Interviewer: The target is an AsnC family protein from Roseovarius, with this sequence: MRCVFVNIRCKPGTSYRVAEEIALREIHSELYSTSGPFDLLLKLYVPEPEDVGHYINEHLLDIEGIERTETTLTFKAF

The starting minibinder is: DSNEITVLLDEEYELELNGREIEVNAVVVRKGGKLIAMFTVRSDVSNKDIEELEEFAPILMEEVAEQQ

Computed backbone of the complex, before any changes:
């Protein structure tokens, strides 16, 4: 699985509802409340060979209350 | 015996990935004598985009290491 981090900005007053909706999805993830410019941080495990962008779109983007997301990818240097 | 993290680079790049121009925030950190590159993307990212970022990451990290 590929691990990515998704920062989620929610419309004012919707973050709990968005978090509940994410929790109902049958996806392998961990969800945290955050402070700052984003409201939620989602640690998302994307099955290989799934396309990361398509997987996010399919599972998250229909949720009412999400204003925008940013995805962080990590790479090691050996 | 420190696990200290030092940020060596935090910059925005406009990269051409698979014929598209994509804004990427690149952060390179040193932890435990090793470099880690992190890329944050604000647009849709495909697995082909990830493959190109995997090719870019070592180039960027080598450049950062040479500036020390």
């Amino acid at each position: 699985m590929r691990c990515v981090f998704v920062n989620i900005r929610c419309k004012p007053g919707t973050s709990y509802r968005v978090a509940e909706e994410i929790a109902l999805r049958e996806i392998h993830s961990e969800l945290y409340s955050t402070s700052g410019p984003f409201d939620l941080l989602l640690k998302l495990y994307v099955p290989e060979p799934e396309d990361v962008g398509h997987y996010i779109n399919e599972h998250l983007l229909d949720i009412e209350g999400i204003e925008r997301t940013e995805t962080t990818l990590t790479f090691k240097a050996f | 015996d420190s696990n200290e993290i030092t940020v060596l680079l935090d910059e925005e790049y406009e990269l051409e990935l698979n014929g598209r121009e994509i804004e990427v925030n690149a952060v390179v950190v040193r932890k435990g004598g090793k470099l880690i590159a992190m890329f944050t993307v604000r647009s849709d990212v495909s697995n082909k985009d990830i493959e190109e970022l995997e090719e870019f990451a070592p180039i960027l990290m080598e450049e950062v290491a040479e500036q020390q």

All the structures and binding outcomes here are predictions drawn from modeled complexes, not measurements.

How would you describe the impact of the binder substitution Ile50Arg on binding?

Designer: Negative, the prediction says. Ile50, in the binder's helix, rests against target Val52, Leu73, Phe75 and Arg2. With arginine there, the binder can't be placed reliably. A positive charge probably suits neither that hydrophobic patch nor the target's own arginine. The starting design remains the parent sequence.

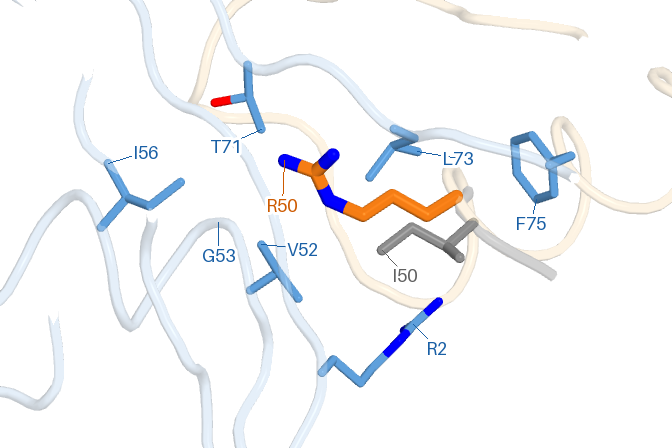
Ile50Arg, with the old side chain gray, the new one orange, and target residues including Arg2, Val52, Leu73 and Phe75 blue. Throughout, dashed lines are the polar contacts of just the one model drawn; the discussion ignores those that don't recur across predictions.

Interviewer: Does Val41Gln confer improved recognition of the target?

Designer: No, predicted recognition worsens. Val41, on the binder's third strand, forms a backbone hydrogen bond with target Thr71, and the variant has no well-defined binding mode. Glutamine has the same backbone groups, so I suspect the cost lies in replacing a compact, strand-favoring side chain with a longer, polar one.

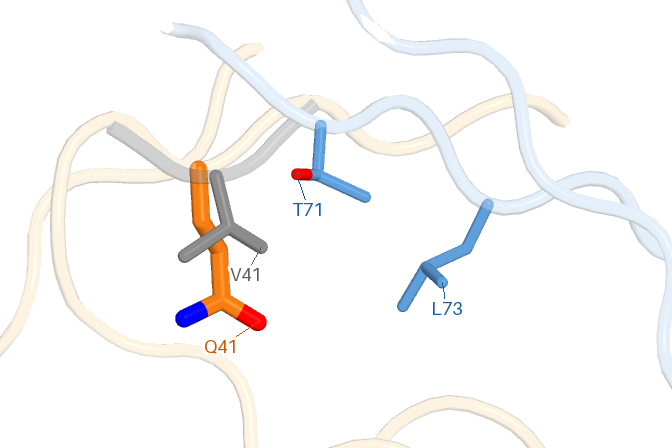
Val41Gln beside target Thr71 and Leu73.

Interviewer: Hypothetically, would Phe39Trp+Ser46Asp make this binder worse at binding the target or better?

Designer: Worse, as modeled. Binder Phe39 pairs its backbone with target Leu73 and lays its ring against target Phe75, while Ser46, in a binder loop, just grazes target Asp51. The variant's placement is uncertain. Tryptophan may be too bulky, or the new aspartate may repel Asp51, but I can't separate the two.

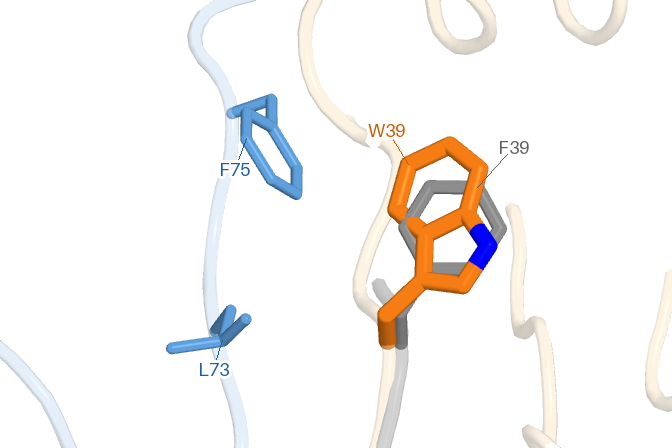
Phe39Trp beside target Leu73 and Phe75.

Interviewer: Is binding lost with Met38Leu?

Designer: No, a large gain is predicted. On the binder's third strand, methionine contacts target Thr74, whereas leucine reaches both Thr72 and Thr74. Its branched tip seems to fit the threonines' methyl groups better.

Further along, binder Ser43 now hydrogen-bonds to target Thr69 and Thr71 and touches Ile56. Binder Arg42 leaves target Glu70, and binder Ile50 leaves target Arg2 and Phe75, which suggests the whole interface settles differently. This variant becomes the parent sequence.

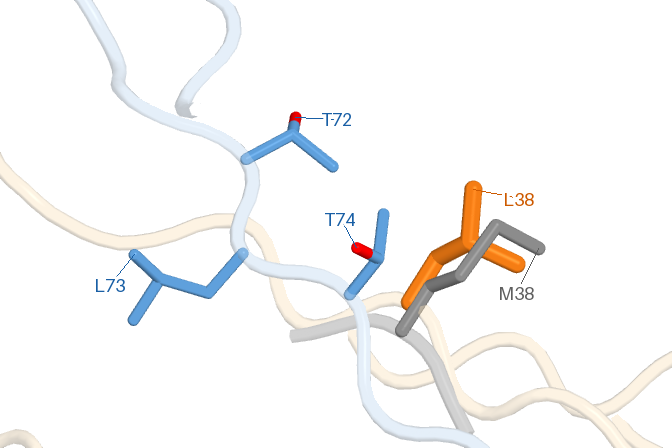
Met38Leu beside target Thr72, Leu73 and Thr74.

Interviewer: Ser43Glu+Ile50Val: good idea or bad idea for binding?

Designer: Predicted binding drops sharply, and no dependable complex emerges. Glutamate is probably too long to reproduce binder Ser43's hydrogen bonds to target Thr69 and Thr71. Valine offers less surface than isoleucine to target Val52 and Leu73. Either substitution could be responsible.

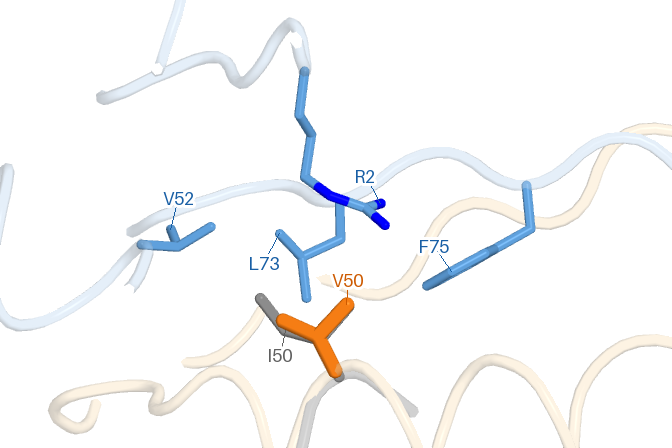
Ile50Val among target Arg2, Val52, Leu73 and Phe75.

Interviewer: What impact does Phe39Leu+Asp44Pro have on binding?

Designer: A strongly negative one is expected. Leucine keeps the backbone bond to target Leu73 and the contact with Phe75, and proline sits against target Gly53, which aspartate only brushes. But binder Ser43 loses target Ile56, and binder Arg42 comes close to the like-charged target Arg68, although binder Ile50 regains target Arg2. Proline's rigidity may distort the binder's loop, though losing the aromatic ring could also matter.

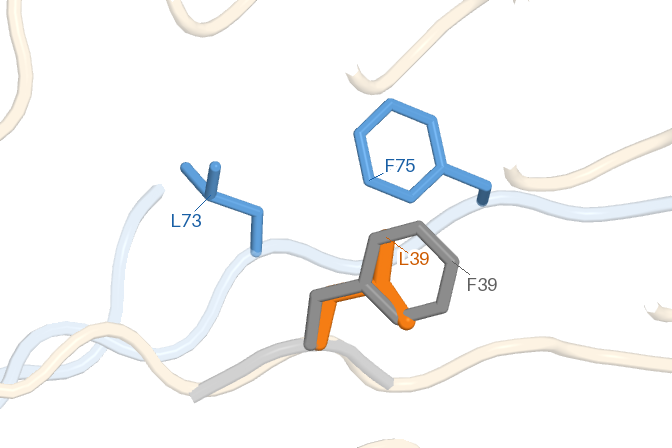
Phe39Leu beside target Leu73 and Phe75.

Interviewer: Does Lys34Gln+Leu38Tyr improve recognition?

Designer: No, modeled recognition worsens. Binder Lys34, on the third strand, has no lasting partner, while glutamine hydrogen-bonds to the backbone of target Ala77. Tyrosine still touches target Thr72 and Thr74. The contacts don't explain the decline, though a large ring might fit those threonines less well than leucine.

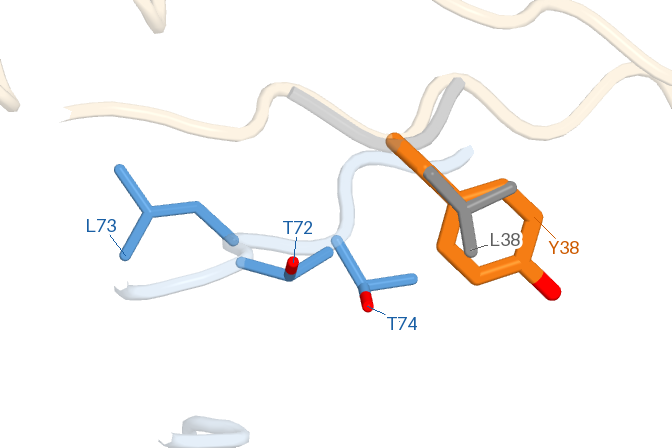
Leu38Tyr beside target Thr72, Leu73 and Thr74.

Interviewer: Would Lys34Glu+Leu35Phe make binding worse or better?

Designer: Much worse, by prediction. Glutamate gains a salt bridge with target Lys76 and phenylalanine meets target Phe78, but binder Leu35's backbone bond to target Ala77 disappears. Binder Ser43 also loses target Ile56 and Thr71, while binder Ile50 recovers target Arg2 and Phe75. My reading is that the new contacts don't make up for loosening both ends of the strand.

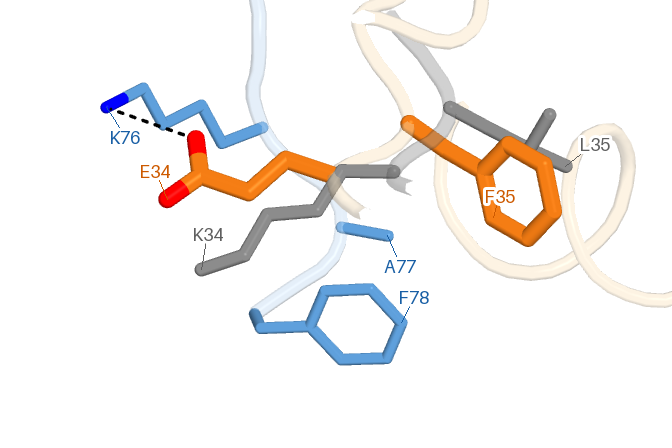
Lys34Glu+Leu35Phe near target Lys76, Ala77 and Phe78.

Interviewer: Is binding lost with Glu16Asp?

Designer: Yes, computed binding declines steeply. Neither residue at this site on the binder's first strand makes steady contact with the target, so there's no direct explanation. Elsewhere, binder Thr40 loses target Glu70 and binder Ser43 loses target Ile56 and Thr69, though binder Ile50 regains target Phe75. Aspartate is a poorer strand former and may disturb the sheet that supports the interface.

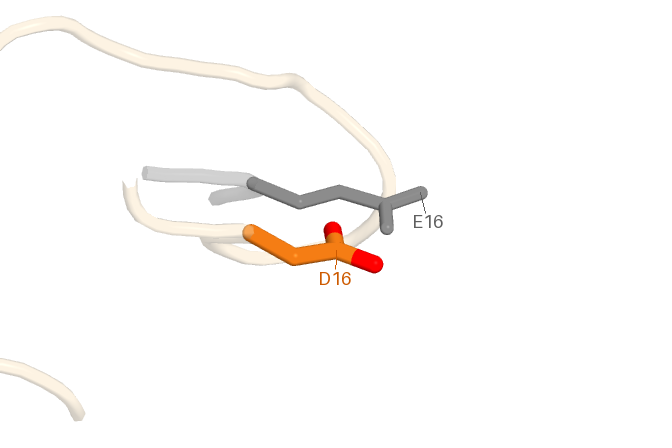
Glu16Asp, with no target residue near enough to draw.

Interviewer: And Val41His, good or bad for binding?

Designer: Bad, with a large predicted drop. The parent sequence pairs this position with target Thr71, but the variant finds no convincing arrangement on the target. Since glutamine also fares poorly, the site seems to prefer a small, branched, nonpolar side chain to larger polar ones.

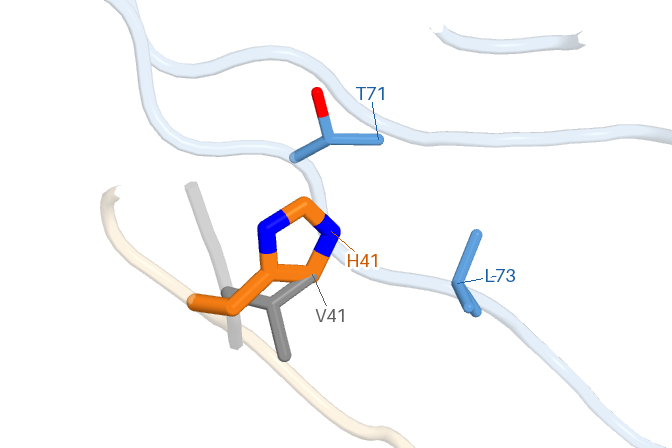
Val41His beside target Thr71 and Leu73.

Interviewer: How would you describe the impact of Asn25Arg?

Designer: Negligible, according to the prediction. On the binder's second strand, neither asparagine nor arginine consistently reaches the target, which may be why the added charge is tolerated. The substitution isn't carried forward.

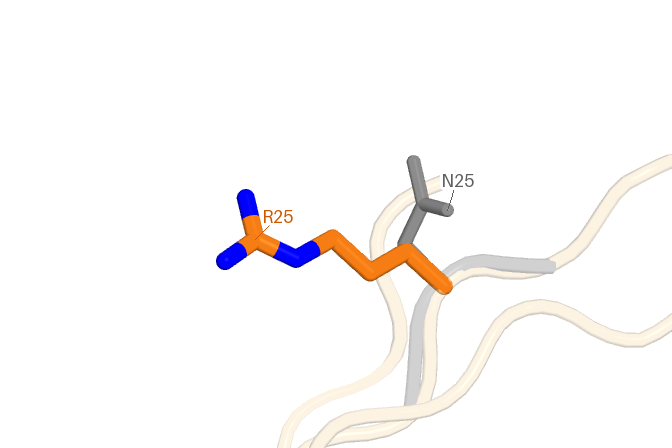
Asn25Arg, with no target residue near enough to draw.

Interviewer: Does Asn47His confer improved recognition?

Designer: No, recognition is expected to worsen greatly. From the binder's helix, Asn47 hydrogen-bonds to the backbone of target Glu50 and Val52. It also lies against target Asp51 and bonds to it through its own backbone. With histidine, the complex is too uncertain to read. A ring probably can't reproduce the geometry of that small amide's donor and acceptor.

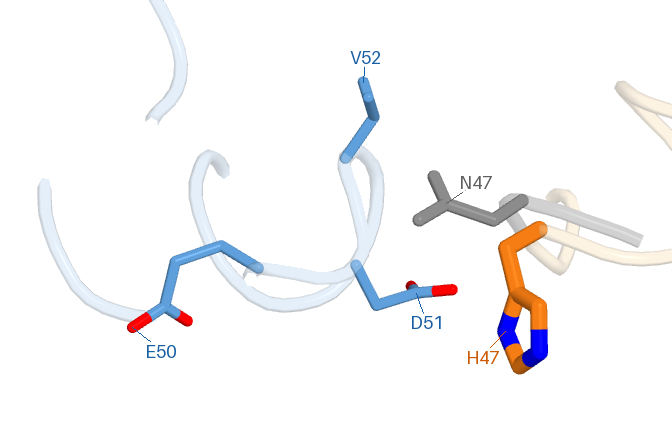
The Asn47His variant laid onto the parent sequence's pose, beside target Glu50, Asp51 and Val52.

Interviewer: Hypothetically, is binding worse or better with Leu35Val+Glu54Thr?

Designer: Far worse, as computed. In the parent sequence, Leu35 pairs with the backbone of target Ala77, and Glu54 leans on target Phe75. The variant has no clear docking position. Threonine is shorter and less suited to a helix, and valine might alter the strand's packing, but neither is tested alone.

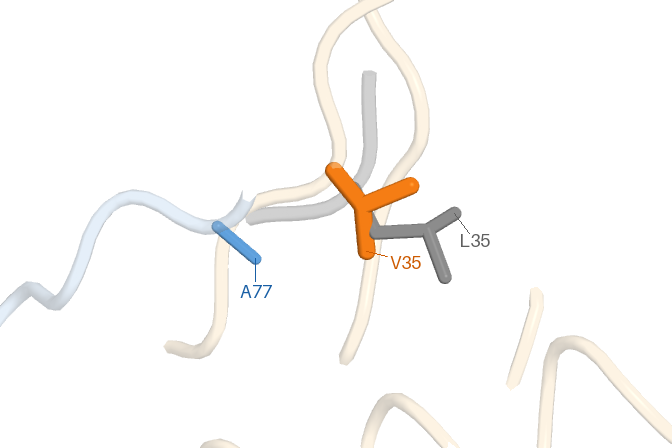
Leu35Val beside target Ala77.

Interviewer: Is binding lost with Val27Arg+Pro58Gln?

Designer: No, it's predicted to improve. Binder Pro58 has no stable target contact, whereas glutamine hydrogen-bonds to the backbone of target Lys76 and Phe78 and rests against Phe78. Removing proline may also regularize the helix. Binder Ala37 and Ile50 pick up target Phe75, and binder Val41 picks up target Leu73.

Position 27, on the binder's second strand, makes no steady contact before or after. Glutamine therefore looks the likelier contributor, but nothing isolates it. Both substitutions join Met38Leu in the parent sequence.

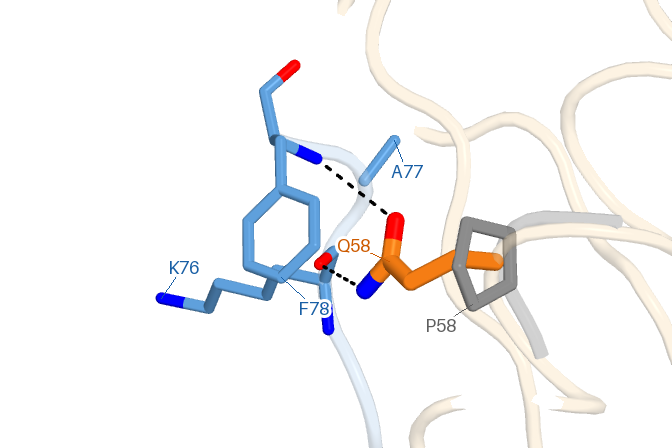
Pro58Gln beside target Lys76, Ala77 and Phe78.

Interviewer: Ala37Gln: good or bad for binding?

Designer: Bad; predicted affinity falls a long way. Glutamine keeps alanine's backbone bond and contact with target Phe75. Further along, however, binder Val41 loses target Leu73, binder Ser43 loses target Ile56 and Thr69, and binder Arg42 approaches the positive target Arg68. New contacts from Arg42 to target Glu70 and from binder Asp44 to target Asn57 apparently don't compensate. The extra bulk may shift the strand.

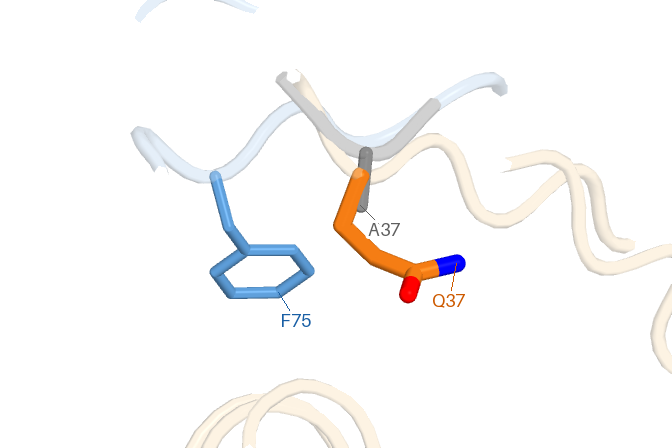
Ala37Gln beside target Phe75.

Interviewer: What is the impact of Leu38Val+Phe39Gln?

Designer: Negative, in the modeled complex. Valine only skims target Thr72, Leu73 and Thr74, where leucine sits against both threonines. Glutamine retains the backbone bond to target Leu73 and the contact with Phe75, but binder Ala37 and Val41 lose their packing against Phe75 and Leu73, respectively. Both substitutions remove hydrophobic surface, so both may contribute.

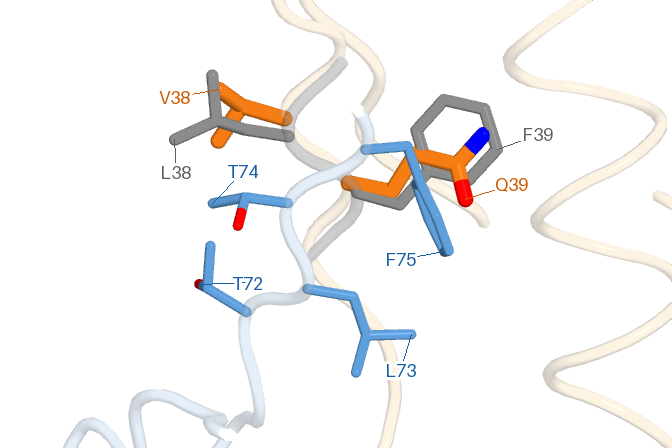
Leu38Val+Phe39Gln along target Thr72, Leu73, Thr74 and Phe75.

Interviewer: Which design comes out best overall?

Designer: The one carrying Val27Arg+Met38Leu+Pro58Gln. It's predicted to bind far better than the start, and its interface is modeled with confidence.

Its sequence is: DSNEITVLLDEEYELELNGREIEVNARVVRKGGKLIALFTVRSDVSNKDIEELEEFAQILMEEVAEQQ

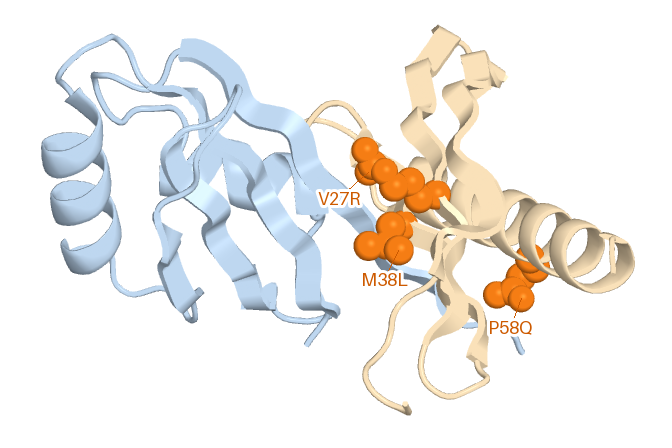
The whole final complex, with the target pale blue, the binder pale orange and the side chains that differ from the start as orange spheres.

Interviewer: So what does this target want from a binder?

Designer: The predictions favor a strand that pairs with the target's, with binder positions 35, 37, 39 and 41 bonding to the backbone of target Ala77, Phe75, Leu73 and Thr71. Side chains matter along that strand too: a small alanine at 37, leucine at 38 to span target Thr72 and Thr74, and a compact valine at 41. Phenylalanine at 39 looks worth keeping, though it's never changed alone.

At one end, the predictions favor small polar groups, with binder Ser43 at target Thr69, Thr71 and Ile56, and binder Asn47 at the target backbone around Asp51. At the other, binder Gln58 offers an amide to the backbone of the target's tail. Between them, the binder's helix covers target Phe75, with a hydrophobic Ile50 also reaching target Val52 and Leu73.

They argue against bulk at binder positions 37 and 47, larger polar residues at 41, positive charge at 50, and aspartate at 16, even though it lies outside the interface. Be wary, too, of gaining one contact at the expense of the loop after the strand: every steep predicted loss that still gives a readable complex separates binder Ser43 from target Ile56.